Engineer: The target is the phage virion morphogenesis protein from Demosthenesvirus.

Target sequence: MAEISYTVDTKRVQLRVRAIEQRINASGMAAFFMSVGTNYLQGRAGARFAKGGDDASGKWQPLSPHTIRDKVQGGLDPRINIRTGAMKAYLENAPGYIIGGGAKGTSFGWPRASPSKDIQDRIRLAQFGSAALGIDRGDVARDVPARPVIAADASDMLTLAKLLDAYIGSK

Starting binder: MKTIEERVEKLAANAALKPTTEPPPGSDDRFGIRFERGDNKPKTPEAKVWLREVRKILRRYLEE

Backbone model:
Amino acid sequence: MAEISYTVDTKRVQLRVRAIEQRINASGMAAFFMSVGTNYLQGRAGARFAKGGDDASGKWQPLSPHTIRDKVQGGLDPRINIRTGAMKAYLENAPGYIIGGGAKGTSFGWPRASPSKDIQDRIRLAQFGSAALGIDRGDVARDVPARPVIAADASDMLTLAKLLDAYIGSK
Amino acid sequence: MKTIEERVEKLAANAALKPTTEPPPGSDDRFGIRFERGDNKPKTPEAKVWLREVRKILRRYLEE
Repeated sequence: MAEISYTVDTKRVQLRVRAIEQRINASGMAAFFMSVGTNYLQGRAGARFAKGGDDASGKWQPLSPHTIRDKVQGGLDPRINIRTGAMKAYLENAPGYIIGGGAKGTSFGWPRASPSKDIQDRIRLAQFGSAALGIDRGDVARDVPARPVIAADASDMLTLAKLLDAYIGSK
Repeated sequence: MKTIEERVEKLAANAALKPTTEPPPGSDDRFGIRFERGDNKPKTPEAKVWLREVRKILRRYLEE
């Protein structure tokens, strides 16, 4: 169905197009995601740890009472996906990064710029679970389930678009 | 002479992104929500919502 919506391309419209292009060209979109987008996604990650998952990641499978007791007795944080807090701190604070790309464009994500291998391995284990990574736990009943720490859904994209709106129209 | 819709589509291409959590091929040490440049034919609910809302924002800015 064709939408009939015409506005003659006037000098005013051309000036508005130029102003918007300066905010959402490749560098502007990168700047948006590396600052505003990163802050949003870091906040989502922090809330996800505090609540044991969310709508984007799914609710994380609870820890057994034995696991909780062992953590508490060892002086560790008993919350799901938390021991010393290192993975949580990384996901809440790591700066955004831009993956340069060829014809398919540019990507944004969490960087590897300050990762330890230990933190990377813990993110992989949480994200996919031991079975998907091929890690033999000696017993299928001891497999670690996936408890994704990195996630976004359609609701997150709606919020990011509202943030982009504010970014474009800041006065 | 161009229409508002033609201007919106051109501008939206700059912001058209496709979120994904899959690792890039050949990279086993990077994780994140990646926003790859998409096209005008988004496949996932996330990409559809993003493109729809970006187009709506741009249309509003050009029509006011």

Analyst: Every structure and binding outcome here is a computer prediction, and none is a measurement.

Engineer: What happens with the binder changes I4V, L11K, L58G and R60L?

Analyst: A large predicted loss. The model cannot place this design reliably, so only the old contacts offer clues. Binder Leu11 lies against target Val17, Ile20, Glu21 and Ile24, a mostly oily patch that may suit lysine poorly. The other changes include removing a salt bridge to target Asp165 and putting flexible glycine in a helix.

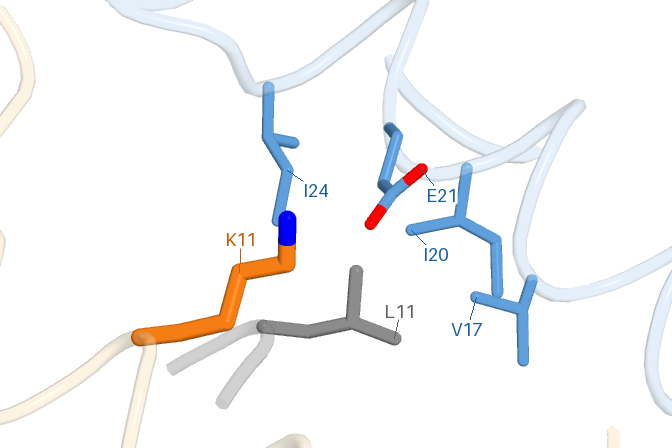
L11K laid onto the earlier pose, with the old side chain gray, the new one orange, and target Val17, Ile20, Glu21 and Ile24 blue. Throughout, dashed lines are the polar contacts of just the one model drawn; a bond that most other predictions lack is treated as absent in the text.

Engineer: What about Y61L, in the second helix?

Analyst: A predicted gain, making this the incumbent. Tyrosine hydrogen-bonds to target Asp165 and Gly169. Leucine gives up those bonds, keeps contact with target Ile168, reaches Ile20 and forms a backbone hydrogen bond to Arg16. The helix may sit better without the bulky ring.

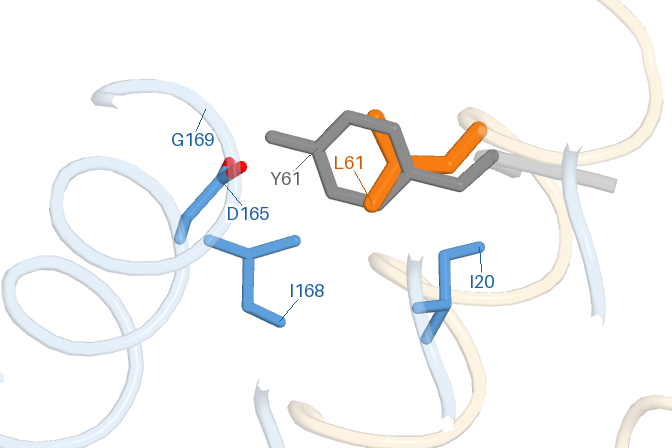
Y61L with target Ile20, Asp165, Ile168 and Gly169.

Engineer: And adding L17F, E22I, V49L and L61G?

Analyst: Predicted binding is about level, so the incumbent stays. Binder Phe17 adds target Met29 and Phe108, Leu49 keeps valine's partners, and Ile22 makes no lasting contact. Binder Gly61 retains the backbone bond but loses leucine's packing. These effects may cancel.

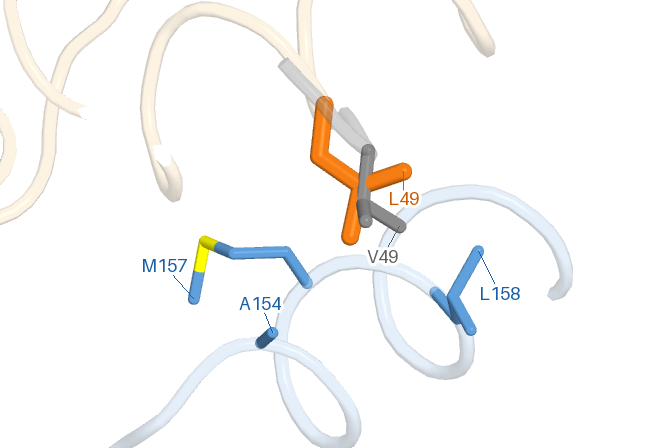
V49L with target Ala154, Met157 and Leu158.

Engineer: How do E5D, R7V and L17V fare?

Analyst: They bring a predicted gain, and all are carried forward. In the first helix, binder Val7 touches target Val8 as well as arginine's partner, Val17, plausibly a better hydrophobic match. Binder position 5 still has no stable partner, and position 17 still meets target Phe33. No single change can take the credit.

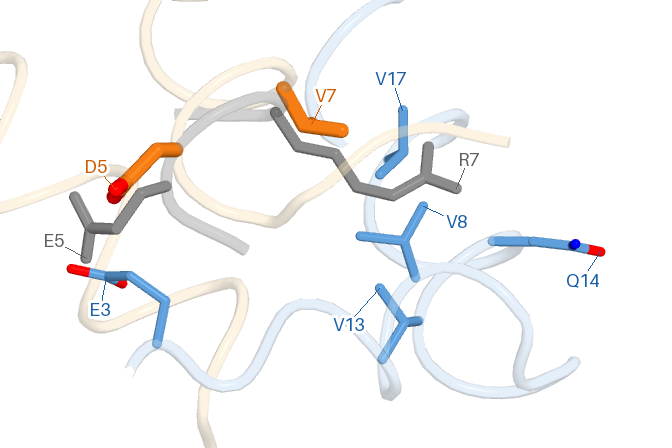
R7V and E5D with target Glu3, Val8, Val13, Gln14 and Val17.

Engineer: What do G32I, E36Y and V49Y do?

Analyst: They cause a large predicted loss. Binder Tyr36 gains target Lys104, but Ile32 only grazes the surface, and Tyr49 loses valine's contacts with target Met157 and Leu158. The binder's second strand also loses its backbone hydrogen bonds to target Phe108 and Trp110, suggesting that the added bulk disturbs strand pairing.

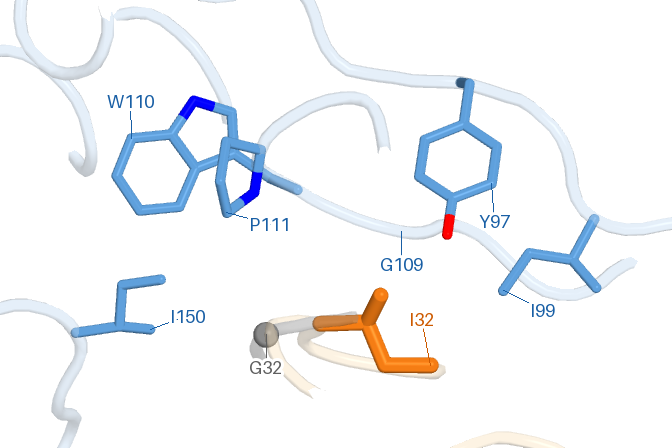
G32I with target Ile99, Gly109, Trp110, Pro111 and Ile150.

Engineer: How about T3N, I4Y, R30K and R59P?

Analyst: The predicted loss is large, and the binder shifts. Its positions 3 and 4 let go of target Ser5 and Val8, while position 30 stays marginal. Proline removes the salt bridge from binder Arg59 to target Glu3 and, lacking a backbone amide hydrogen, may distort the second helix.

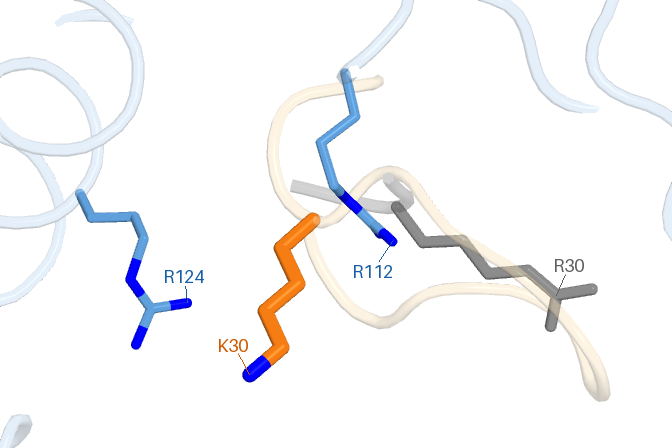
R30K with target Arg112 and Arg124, the old binder laid onto the new pose.

Engineer: And V17L, G32P, L61Y and E63L?

Analyst: That design is a predicted loss. Binder Leu17 trades target Phe33 for Met157, and binder Leu63 makes only faint contact. Binder Tyr61 recovers its hydrogen bonds and Pro32 settles against target Trp110, Gln127 and Ile150. However, neighbouring binder Ile33 loses its backbone bond to target Trp110, perhaps because proline constrains the loop.

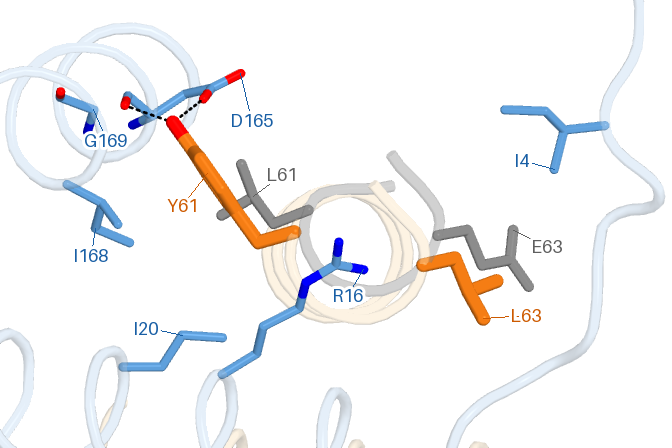
L61Y and E63L with target Arg16, Ile20, Asp165, Ile168 and Gly169.

Engineer: What does I57A do alone?

Analyst: It gives a large predicted loss. Both side chains touch target Asp165, but farther along, binder Leu61 loses target Ile20, and binder Glu64 exchanges backbone bonds to target Arg12 and Arg16 for a salt bridge with the latter. Isoleucine's bulk may help seat the end of this helix.

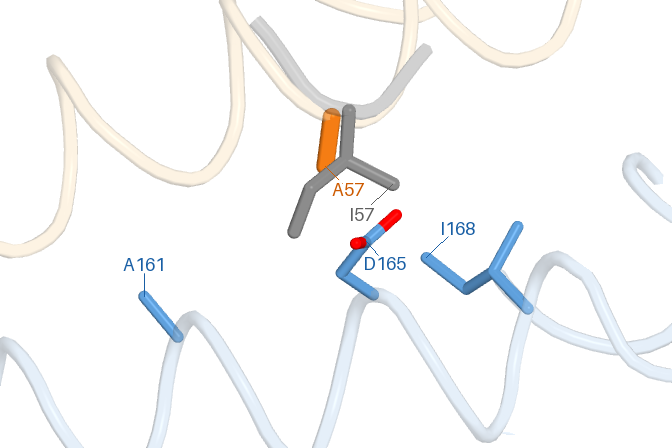
I57A with target Ala161, Asp165 and Ile168.

Engineer: What comes of A15M, I33D, F35S and L62F?

Analyst: A large predicted loss, with a shifted pose. In the incumbent, binder Ile33 contacts target Ile150 and Ala151, while binder Phe35 nestles among target Phe33, Leu41, Phe108, Met157 and Leu160. Their polar replacements hold none of this. Losing that hydrophobic anchor probably outweighs the contacts added by binder Met15 and Phe62.

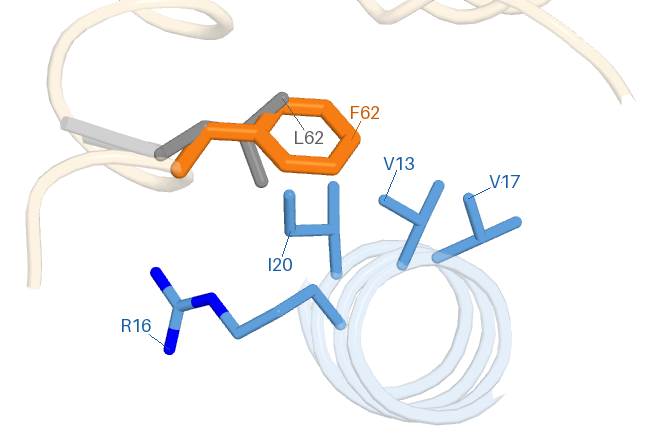
L62F with target Val13, Arg16, Val17 and Ile20.

Engineer: How do R30K, F31Y and E63V compare?

Analyst: The prediction is essentially unchanged, and they are not kept. In the binder's loop, Tyr31 preserves phenylalanine's contacts with target Ile123, Arg124 and Ile150 and adds Phe128, as suits a similar ring. Binder Lys30 and Val63 only brush the target.

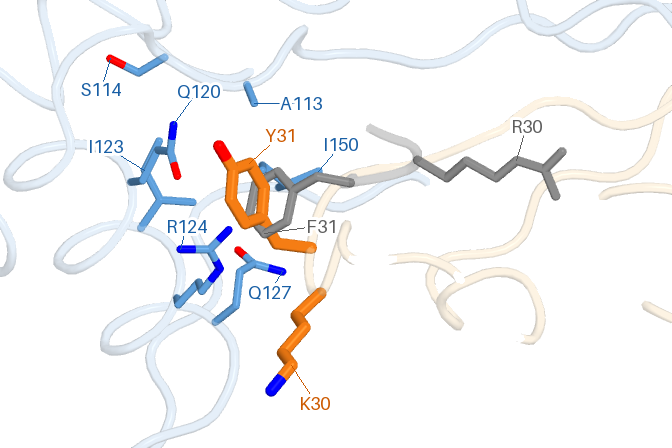
F31Y and R30K with target Gln120, Ile123, Arg124, Gln127 and Ile150.

Engineer: What about A15W, G32V and E63Y?

Analyst: Together they produce a large predicted loss. Binder Trp15 keeps target Met29 and adds Ile24 and Asn25. Binder Val32 meets target Gly109, and binder Tyr63 removes a negative charge near target Glu3. These contacts do not explain the result.

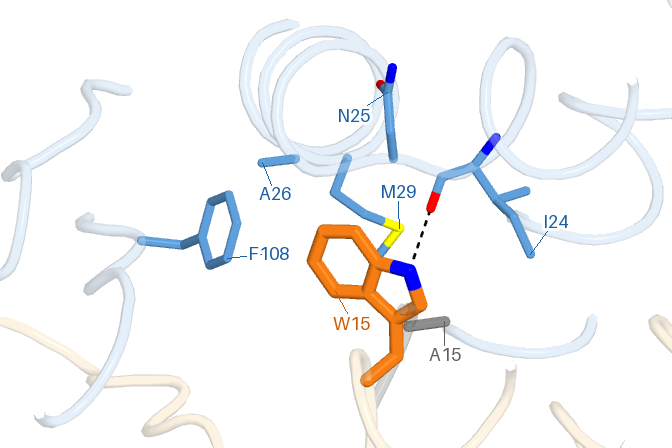
A15W with target Ile24, Asn25, Ala26, Met29 and Phe108.

Engineer: And P23V, R30Y, F31N and I57L?

Analyst: A predicted loss, and the pose moves. Binder Asn31 gives up phenylalanine's packing and bonds to the backbone of target Trp110, which binder Ile33 releases. Binder Val23 loosens contact with target Phe128, while binder Tyr30 stays peripheral and Leu57 keeps target Asp165. Reduced hydrophobic contact in the loop may be the cost.

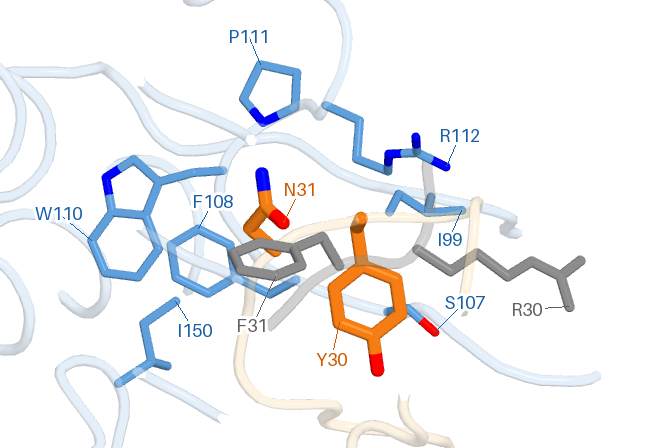
F31N and R30Y with target Trp110, Pro111, Arg112 and Ile150.

Engineer: Where do R30F, W50M and E63F lead?

Analyst: To a predicted loss. Binder Trp50 spans target Phe33, Met157, Leu160, Ala161 and Leu164, whereas slimmer methionine reaches only Met157 and Ala161. Binder Phe63 hardly engages, and although Phe30 gains packing, the second strand loses its backbone bonds. Either the thinner hydrophobic cover or the disturbed pairing could matter.

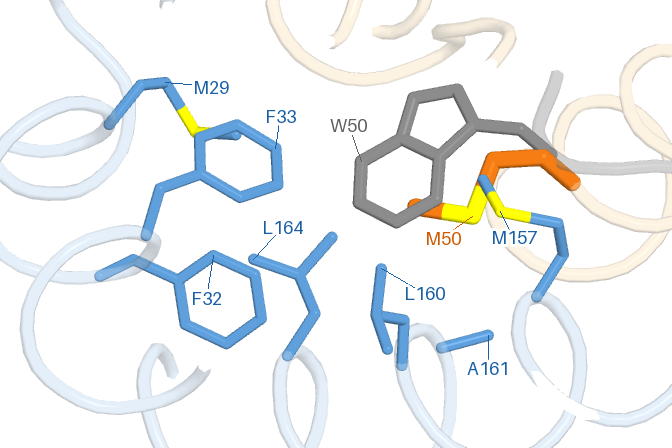
W50M with target Phe33, Met157, Leu160, Ala161 and Leu164.

Engineer: What about E64W, at the binder's C-terminus?

Analyst: The model predicts a large loss. Glutamate's backbone bonds to target Arg12 and Arg16, but tryptophan's holds only Arg16, and binder Leu11 loses target Ile20. A big aromatic group may fit this charged spot poorly, though the contacts hardly account for the size of the drop.

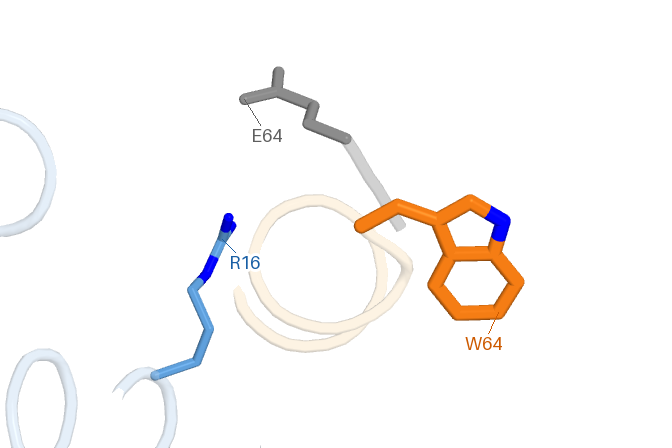
E64W with target Arg16.

Engineer: How does a design with L11M, I33Y and E46K do?

Analyst: It shows a large predicted loss. Each new residue keeps the old partners and adds more, with binder Tyr33 reaching target Leu41. Yet binder Phe35 loses that same leucine, so tyrosine may be crowding it, although the changes are not separated.

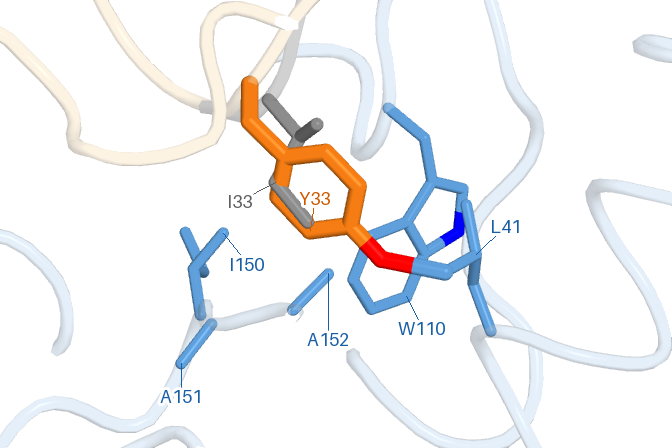
I33Y with target Leu41, Trp110, Ile150, Ala151 and Ala152.

Engineer: And N14K, R30F, F31V and E64Q?

Analyst: A predicted gain, and this becomes the incumbent. In the first helix, binder Lys14 trades contact with target Ile24 for a salt bridge to Glu21. Binder Val31 keeps target Ile123 and Arg124, drops Ile150 and adds Gln127 and Phe128. Binder Phe30 stays peripheral, and Gln64 preserves the backbone bonds. Both the charge pairing and the repacked loop may contribute.

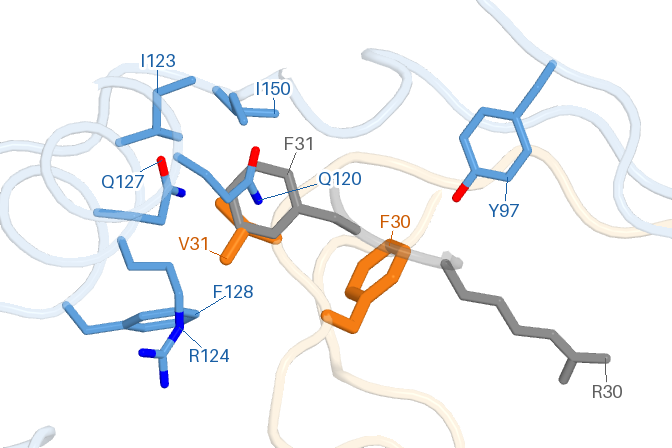
F31V and R30F with target Tyr97, Ile123, Arg124, Gln127, Phe128 and Ile150.

Engineer: What does M1H do?

Analyst: It brings a predicted loss. The N-terminal methionine has no stable partner, and histidine only skims target Thr7 and Asp9. Elsewhere, binder Ile33 and Phe35 lose their backbone bonds to the target, an effect the local contacts leave unexplained.

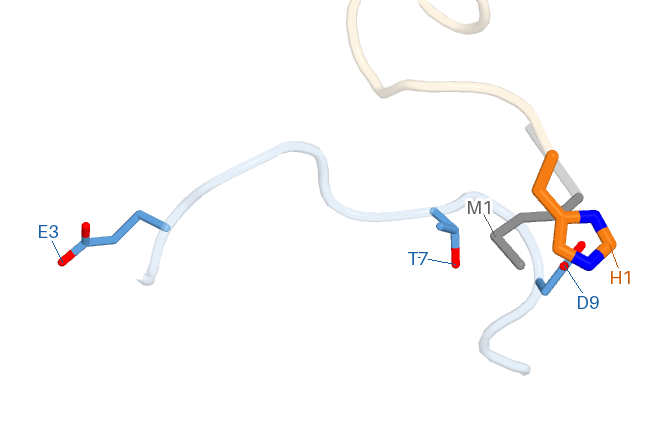
M1H with target Glu3, Thr7 and Asp9.

Engineer: Which design is best overall?

Analyst: The incumbent, carrying E5D, R7V, N14K, L17V, R30F, F31V, Y61L and E64Q. It shows a large predicted gain over the start, with a confidently modelled interface.

Final binder: MKTIDEVVEKLAAKAAVKPTTEPPPGSDDFVGIRFERGDNKPKTPEAKVWLREVRKILRRLLEQ

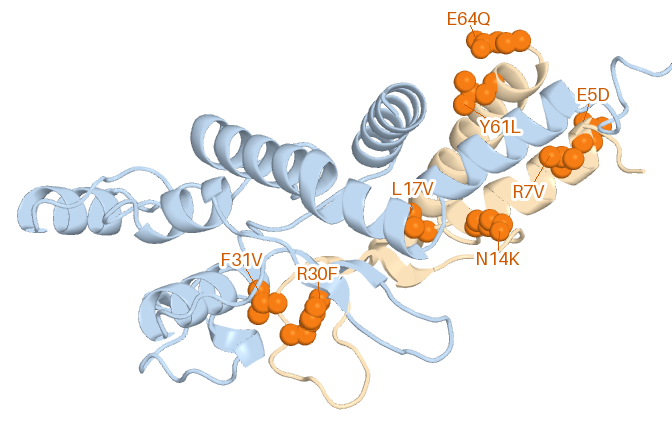
The final complex, with the target pale blue, the binder pale orange and side chains that differ from the start as orange spheres.

Engineer: What does this target want from a binder?

Analyst: The predictions favor a binder strand paired with the backbone of target Phe108 and Trp110, anchored by branched Ile33 and aromatic Phe35 on the binder. In the binder's second helix, compact Val49 and broad Trp50 cover the hydrophobic surface around target Met157, and position 57 does much better as isoleucine than alanine. Binder Leu11, Leu61 and Leu62 gather around target Ile20, with leucine preferred to tyrosine at 61.

At the edges, the favored design sets nonpolar Val31 against target Ile123 and Phe128, and pairs binder Lys14, Asp29 and Arg60 with target Glu21, Arg124 and Asp165, respectively.

The predictions disfavor tryptophan at binder position 64 and histidine at 1. Less certainly, since these changes come in groups, they argue against lysine at 11, replacing Gly32, small polar residues at 33 and 35, tyrosine at 33 or 49, and proline in the second helix. Extra contacts often bring no predicted gain when the strand loses its pairing or packing.